Scientist: A tryptophan sits in a loop at this site on bacterial Peptidase E, our target, and the binder facing it is a nanobody.

The target sequence is: MAEATQDQRTIFAMGGGGFSMEPDNLALDQYILALTKQERPKVCFLPTASGDAEEYIQRFHTSLETLGTEHSHLSLTRYNQPDPHRHLLDQDVIYVGGGNSFQMLLVWRAHGIHETLRQAWEEGIILCGISAGSLCWFSGSITDSWGHPLQVLDDGLGFLPDSHCPHYDGEPERQEIYEESIASGVLPPGVAVEDSCGVLYRGTQFVESVCSVPGKSSYRVTADGQKAQKTPIPTRTLPRLTPEAARPATK

The starting nanobody is: DVQLVESGGGLVQAGGSLRLSCAASGFTLSDYFVFWGRQAPGKGREWVSGILWDSDITYYADSVKGRFTISRDNAKNTLYLQMNNLKPEDTALYYCARDDEGESSLSYWGQGTQVTVSS

A model of the two together, with the target as the first chain:
């Protein structure tokens, strides 16, 4: 009896976008759901990076109901799931929200969530996220968890050996610090992802870059002597999907 | 208004001890993840120690583990950092911080209190 291959391990990392930043364009969220091959996928939101912000949780539920999912969330401050580890392992998708990436990783490690997330990934549950929820899967990144100037985060979960920079088109400081960190060897080579873009990995292998807004892109960033070299990654534009268009037709 | 006011810094000889305080106003400490960070001259900010919301679970950077103890007094809405066996490498401006609730990663920071450890 054949087992699922290791390449069924799936991570989709968004530099920005999705319901969090593009409530009127759910294209990136639909792309994630399509990876499941399920008609009504089970999607669990991890709002830890936001401090379990209630308004953010409600926006998740609204958008994922519109897309036709079996949606839930895990609030570590509210203990809303009596067995959080089992709940995470029962999902088709684990969707990680934005916020303070440093705080999120500390809290996850204290609750053993990081180990459960690795198990989920190994079992073929789709891991995804935006901002903090994008960078956490990688070995390192640039973070605004301490405000400005932006700083290196070098102890990500490391499921993916690359570094990652979300919000790459957000401000010049972010690009500059990420590129300098790679040029100096503080961070390994990686992928920089603009807002409204996401990158798909199967196993540890890069698969594709997609975007919800034409002209947005991702970049491979490597060291070239004492400078960084960035190479645009061909990025496929997804069809726009408004909440109105996503809703099932009424009878 | 959210405010964080640090105190208790000073000059101390290596091997000495200090206790830092962070008085919070405008919010309840036990509702948030709160932490101490520090910034040495010419370096970026370094996370030092944190305490979970409504729990006794505490975290420490490897460089301070076993020497520093974070605690919280909910009745006084005050965060503490007991620093023992101080080393010159601990010289820094020490801040307390609270993460902002929401999808952004903004944090509220105090102005800091200087700790200087002489050899």
């Amino acid at each position: 009896m054949a087992e699922a291959t290791q390449d069924q391990r799936t991570i989709f990392a968004m530099g920005g976008g999705g319901f969090s930043m593009e409530p009127d364009n759910l294209a990136l969220d639909q792309y994630i759901l399509a990876l499941t091959k399920q008609e009504r996928p089970k999607v669990c939101f991890l709002p830890t990076a936001s401090g379990d912000a209630e308004e953010y949780i409600q926006r998740f539920h609204t958008s994922l109901e519109t897309l036709g999912t079996e949606h839930s969330h895990l609030s570590l401050t509210r203990y809303n799931q009596p067995d959080p580890h089992r709940h995470l392992l029962d999902q088709d998708v684990i969707y990680v929200g934005g916020g303070n990436s440093f705080q999120m990783l500390l809290v996850w490690r204290a609750h053993g969530i990081h180990e459960t997330l690795r198990q989920a990934w190994e079992e073929g549950i789709i891991l995804c996220g935006i901002s903090a929820g994008s960078l956490c899967w990688f070995s390192g990144s640039i973070t605004d968890s301490w405000g400005h100037p932006l700083q290196v985060l070098d102890d990500g979960l490391g499921f993916l050996p690359d570094s990652h920079c979300p919000h790459y088109d957000g401000e010049p400081e972010r690009q500059e610090i990420y590129e300098e960190s790679i040029a100096s060897g503080v961070l390994p080579p990686g992928v920089a992802v603009e807002d409204s873009c996401g990158v798909l990995y199967r196993g540890t292998q890069f698969v594709e870059s997609v975007c919800s807004v034409p002209g947005k892109s991702s970049y491979r960033v490597t060291a070239d002597g004492q400078k960084a070299q960035k190479t645009p990654i061909p990025t496929r534009t997804l069809p726009r999907l408004t909440p109105e268009a996503a809703r099932p037709a009424t009878k | 208004d959210v405010q964080l006011v640090e105190s208790g810094g000073g000059l101390v000889q290596a091997g000495g001890s200090l206790r830092l305080s962070c008085a919070a106003s405008g919010f309840t400490l036990s509702d948030y993840f709160v932490f101490w960070g520090r910034q040495a001259p010419g370096k970026g900010r370094e996370w030092v120690s944190g305490i979970l919301w409504d729990s006794d679970i505490t975290y420490y950077a490897d460089s301070v583990k076993g020497r520093f103890t974070i605690s919280r007094d909910n009745a006084k809405n005050t965060l503490y950092l007991q620093m023992n066996n101080l080393k010159p490498e601990d010289t820094a401006l020490y801040y307390c911080a609270r993460d902002d609730e929401g999808e952004s990663s903004l944090s509220y920071w105090g102005q800091g209190t200087q700790v200087t450890v002489s050899s």

How do they meet?

Colleague: Every structure and outcome here is computed, with no binding measurements involved. Numbering runs sequentially along each chain, without an antibody scheme. That tryptophan, target W146, lies against binder framework residue W47. CDR1 and CDR2 cover the target helix bearing Q103, L106 and V107, while CDR3 reaches the target loops around S50, N100 and D144.

Scientist: Is binding gained or reduced with D100→H in CDR3?

Colleague: Neither; predicted binding is about unchanged. The aspartate only grazes target S50, and the histidine only grazes target G99 and N100. The pose shifts: binder W53 gains target G51, and binder Y59 takes over contact with target V107 from L52 and W53. These exchanges may cancel out. The starting design remains the incumbent, our best so far.

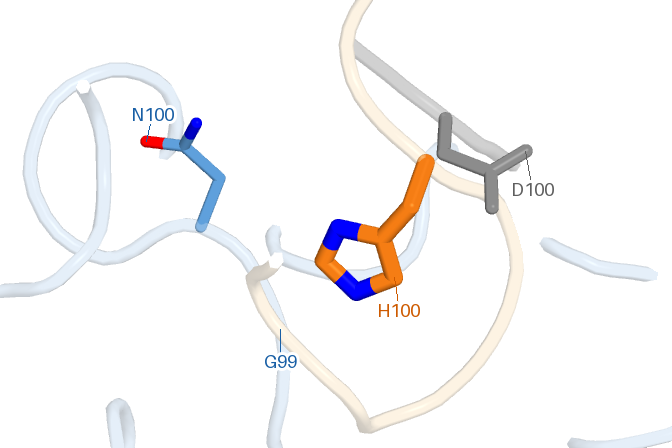
Binder D100→H, with the old side chain in gray, the new one in orange, and target G99 and N100 in blue. Each close-up shows one of several predicted models, with close polar atoms joined by dashes; a bond that most other predictions lack is treated as absent in the text.

Scientist: Do L52→S in CDR2 and D99→V in CDR3 together give better affinity than the incumbent has?

Colleague: Yes, far better predicted affinity. Binder L52 rests against target V107, whereas the serine just brushes target T77. Binder V99 gives up the aspartate's hydrogen bond to target N100 but fits against both N100 and Q103. Elsewhere, binder W53 gains target G51 and D52, and binder D54 forms a salt bridge with target R78. Serine may let CDR2 settle, and valine may avoid burying a charge, but neither substitution can be credited alone. Both carry forward.

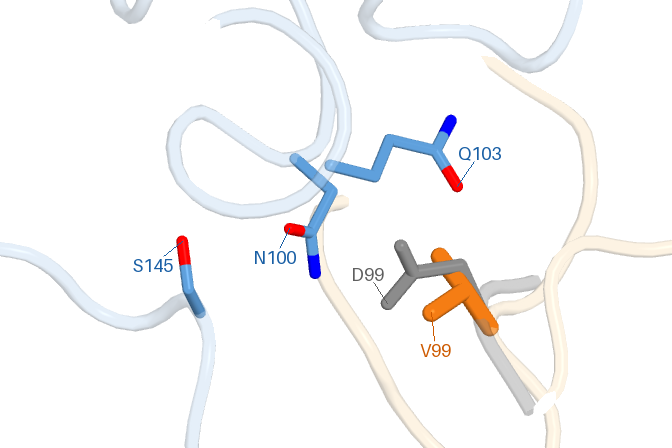
Binder D99→V beside target N100, Q103 and S145.

Scientist: What happens to binding if we go with S55→Y in CDR2 and S105→T in CDR3?

Colleague: Predicted binding gets weaker. Binder position 55 goes from skimming target T77 to leaning on target R78 and Y79. However, binder S105 hydrogen-bonds to target N100 and D144, and threonine keeps only some packing against D144. Its extra methyl may disturb that polar network, though this double mutant cannot separate the two effects. Neither substitution stays.

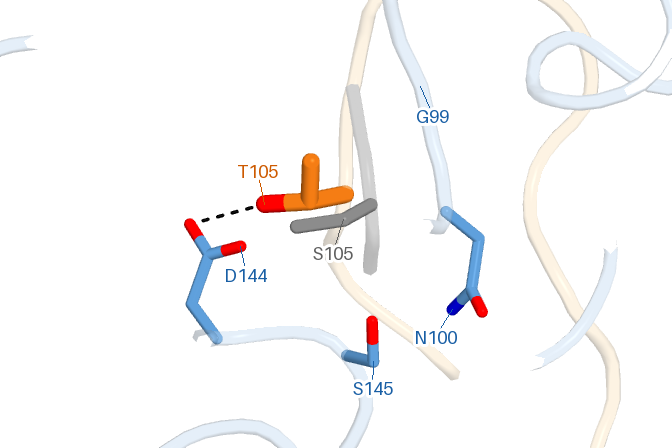
Binder S105→T with target G99, N100, D144 and S145.

Scientist: Predict the direction in which G102→P in CDR3 shifts affinity.

Colleague: Downward; affinity likely drops. Binder G102 makes a backbone-to-backbone hydrogen bond with target S50. Proline, which has no amide hydrogen and restricts the backbone, loses that bond and touches target Y56 instead. Neighboring binder E103 also loses its contacts with target Y56 and G99, suggesting that the loop needs glycine to fit. The incumbent stands.

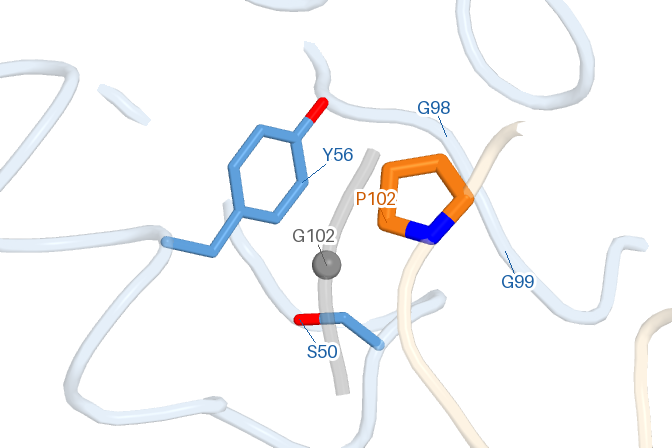
Binder G102→P near target S50, Y56 and G99, with the old binder laid onto the new pose.

Scientist: Is it true that G102→L would leave binding unaffected?

Colleague: No, binding is predicted to drop. Leucine also trades the target S50 bond for contact with Y56, and binder E101 and E103 lose contacts on either side. Leucine has an amide hydrogen, so bulk or backbone shape is the likelier shared problem. Glycine stays.

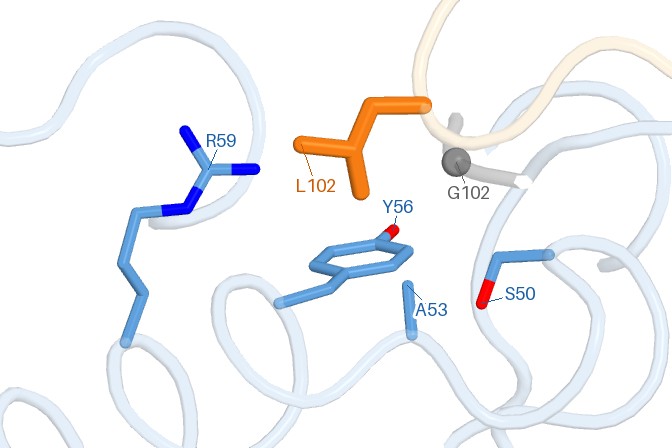
Binder G102→L among target S50, A53, Y56 and R59.

Scientist: Is the E103→Y mutant, one step along CDR3, a stronger binder?

Colleague: No, it's modelled as weaker. Binder E103 lies against target Y56 and forms a salt bridge with R59, although it is near the like-charged target E55. Tyrosine retains only the backbone hydrogen bond to target G99, and binder S105 loses its bond to the backbone of target D144. The ring probably fits poorly, surrendering contacts without replacing them, and is not kept.

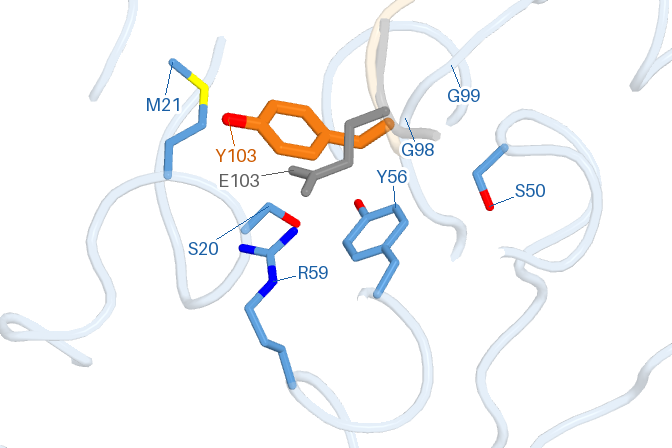
Binder E103→Y with target Y56, R59, G98 and G99.

Scientist: Is binding gained or reduced with E101→G in CDR3?

Colleague: Gained, in the prediction. The glutamate rests on target A53, while glycine hardly reaches target S50. Binder L106 gains contact with target D144, but binder E103 loses its backbone bond to target G99, and binder S105 loses some contacts too. The contacts don't explain the gain; added flexibility or reduced negative charge might. This mutant becomes the incumbent.

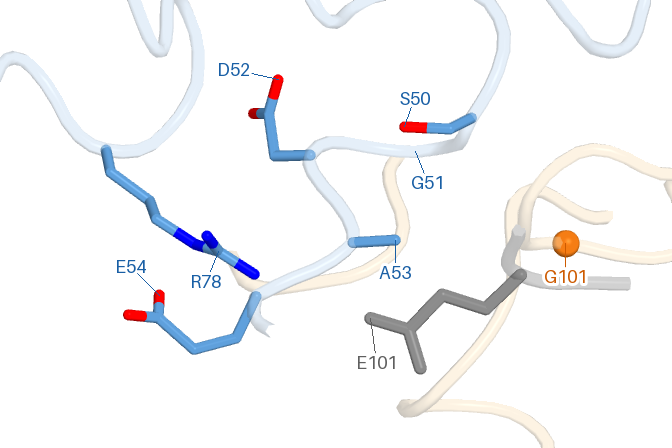
Binder E101→G near target S50, D52, A53 and E54.

Scientist: Does E103→L give better affinity than this incumbent has?

Colleague: No, about equal predicted affinity. Leucine loses the salt bridge to target R59 but keeps contact with Y56 and adds target G98. The charge therefore seems dispensable when a side chain still fits against Y56, which tyrosine fails to do. The incumbent keeps E103.

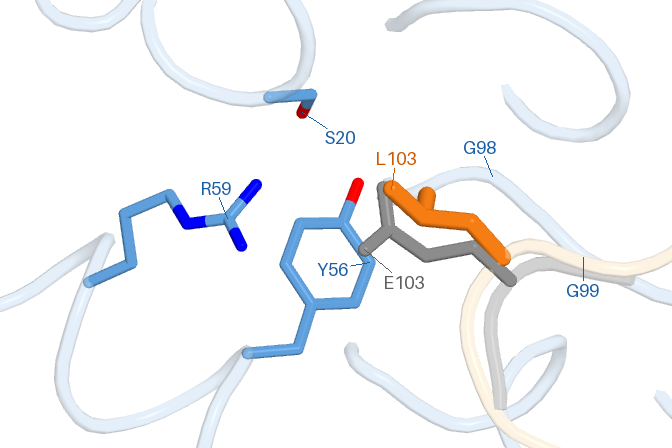
Binder E103→L beside target Y56, R59 and G98.

Scientist: What happens to binding with S105→L?

Colleague: It gets far weaker in the model. Binder S105 hydrogen-bonds to target D144 and, through its backbone, to N100. Leucine has no hydroxyl and scarcely meets either residue. Binder G102 also loses target S50, and binder E103 loses target Y56 and R59, so the larger side chain seems to dislodge this stretch of CDR3. Serine stays.

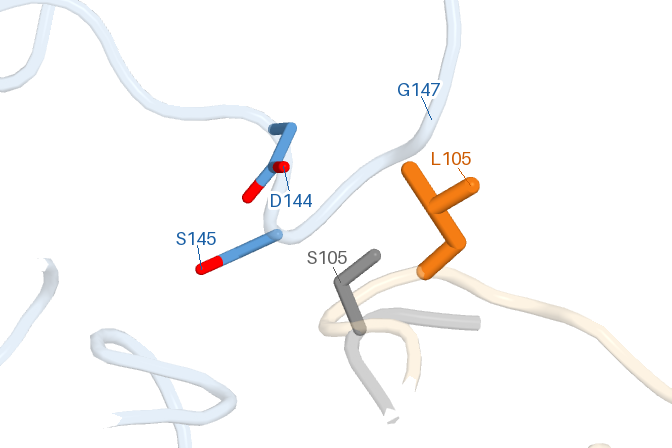
Binder S105→L near target D144, S145 and G147, with the old binder laid onto the new pose.

Scientist: Which way do you predict S105→Y shifts affinity?

Colleague: Downward; affinity is expected to drop sharply. Tyrosine lies against target G99 and D144 but makes neither of serine's hydrogen bonds, and binder E103 loses target Y56. The tyrosine hydroxyl presumably sits too far from the backbone to stand in for serine's. The incumbent is unchanged.

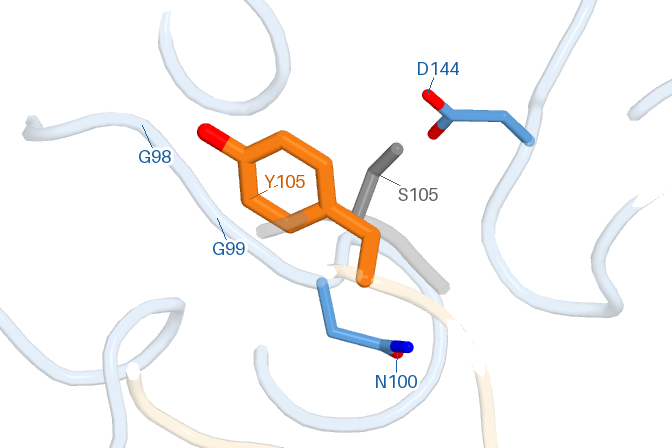
Binder S105→Y with target G98, G99, N100 and D144.

Scientist: With G101 now in the binder, is it true that G102→L would leave binding unaffected?

Colleague: No, predicted binding drops here too. Leucine again exchanges the target S50 bond for contact with Y56. Binder Y95 gains target W146, but binder F35 loses target F102, and binder W53 loses target Q103 and V107. A neighboring glycine apparently cannot compensate, so G102 remains.

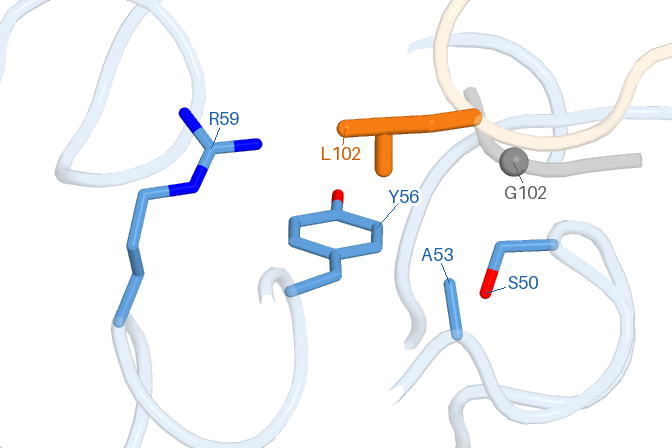
Binder G102→L alongside target S50, A53, Y56 and R59.

Scientist: Is the G102→Y mutant a stronger binder?

Colleague: No, it's predicted to be weaker. Tyrosine touches target Y56 and R59 and even hydrogen-bonds to R59, yet the backbone bond to target S50 disappears. Binder F35 loses target F102, and binder W53 loses target T77 and Q103. New local contacts seem not to repay a poorer overall fit, and the incumbent holds.

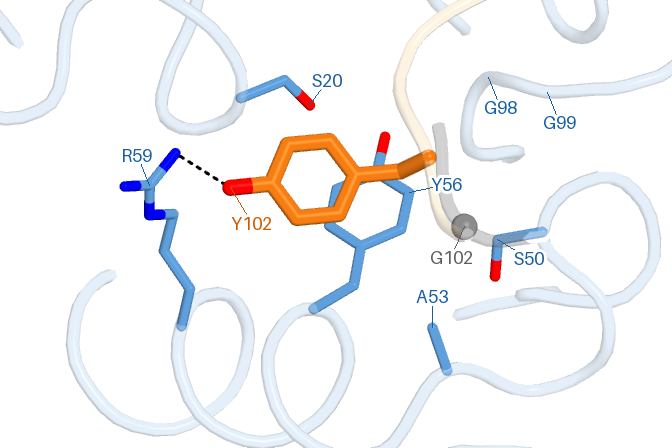
Binder G102→Y among target S50, Y56 and R59.

Scientist: Is binding gained or reduced with S107→T in CDR3?

Colleague: Gained, according to the prediction. Serine and threonine both hydrogen-bond to target N100 and the backbone of target S145. The only new contact is elsewhere, between binder S52 and target T77. Threonine's branching may steady the hydroxyl in a useful orientation, but the local contacts don't establish that. The substitution joins the incumbent.

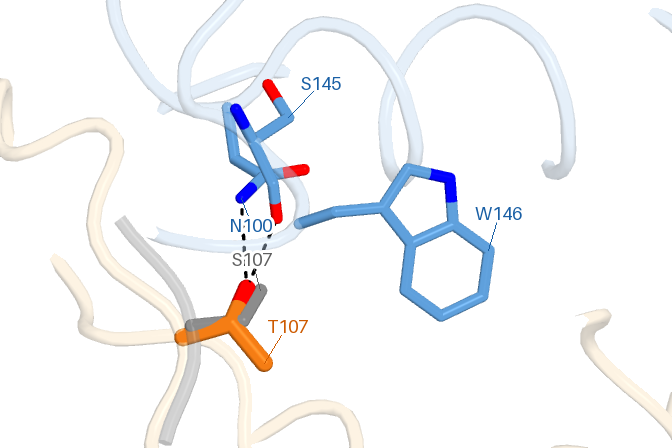
Binder S107→T beside target N100, S145 and W146.

Scientist: Does W53→N in CDR2 give better affinity than the incumbent has?

Colleague: No, far poorer predicted affinity. Binder W53 spans target G51, D52, T77, Q103 and V107, hydrogen-bonding to D52, T77 and the G51 backbone. Asparagine keeps the G51 and T77 bonds but none of the packing. Other contacts rearrange, and binder G102 loses target S50. The broad indole surface probably supplies what hydrogen bonds alone cannot. Tryptophan stays.

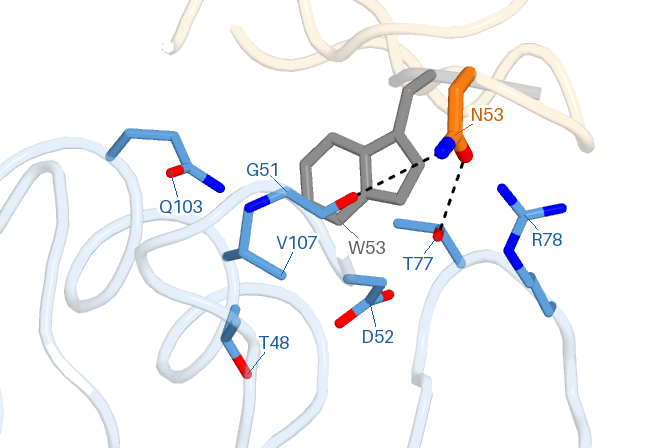
Binder W53→N with target G51, D52, T77, Q103 and V107.

Scientist: What happens to binding if we go with Y59→N in CDR2?

Colleague: Predicted binding gets far weaker. Binder Y59 lies along the target's helical L106, V107 and A110 and hydrogen-bonds to target H111. The mutant cannot be placed reliably on the target, so its contacts are unknown. Asparagine is plausibly too short and polar to cover that nonpolar patch, and it is not kept.

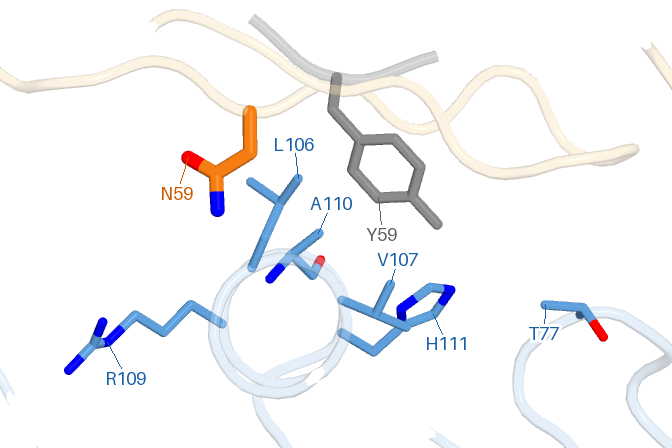
Binder Y59→N near target L106, V107, A110 and H111.

Scientist: Which design ranks highest overall?

Colleague: The one carrying L52→S, D99→V, E101→G and S107→T. It is predicted to bind far better than the start, with a confidently modelled interface.

Its sequence is: DVQLVESGGGLVQAGGSLRLSCAASGFTLSDYFVFWGRQAPGKGREWVSGISWDSDITYYADSVKGRFTISRDNAKNTLYLQMNNLKPEDTALYYCARVDGGESSLTYWGQGTQVTVSS

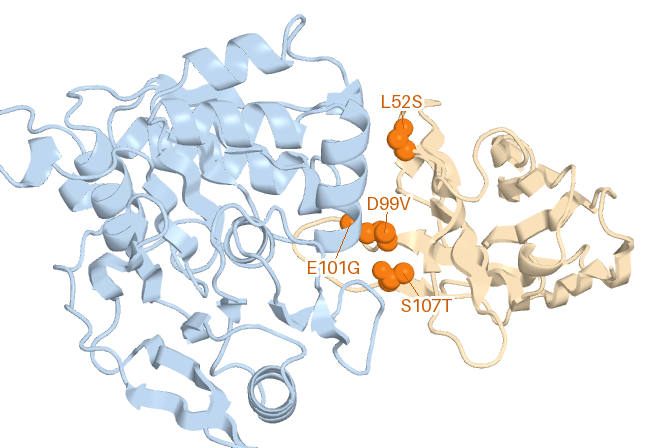
The whole final complex, with the target in pale blue, the binder in pale orange, and side chains that differ from the start as orange spheres.

Scientist: So what does this target want from a binder?

Colleague: The predictions favor large aromatics in CDR2: binder W53 bridging the target's G51 loop and nearby helices, and binder Y59 covering the nonpolar patch beside target H111. Binder S52 and V99 are favored as a pair. Binder F33, F35, W47 and W109 cover target F102, L106 and W146, and binder D54 pairs with target R78, though no mutant tests these positions.

In CDR3, the predictions favor small residues: glycine at 101, glycine at 102 for the backbone bond to target S50, serine at 105 facing target N100 and D144, and threonine at 107 facing target N100 and S145. Binder position 103 accepts glutamate or leucine against target Y56. They argue against tyrosine there, against added bulk at binder 102 or 105, and against trading either CDR2 aromatic for a small polar side chain.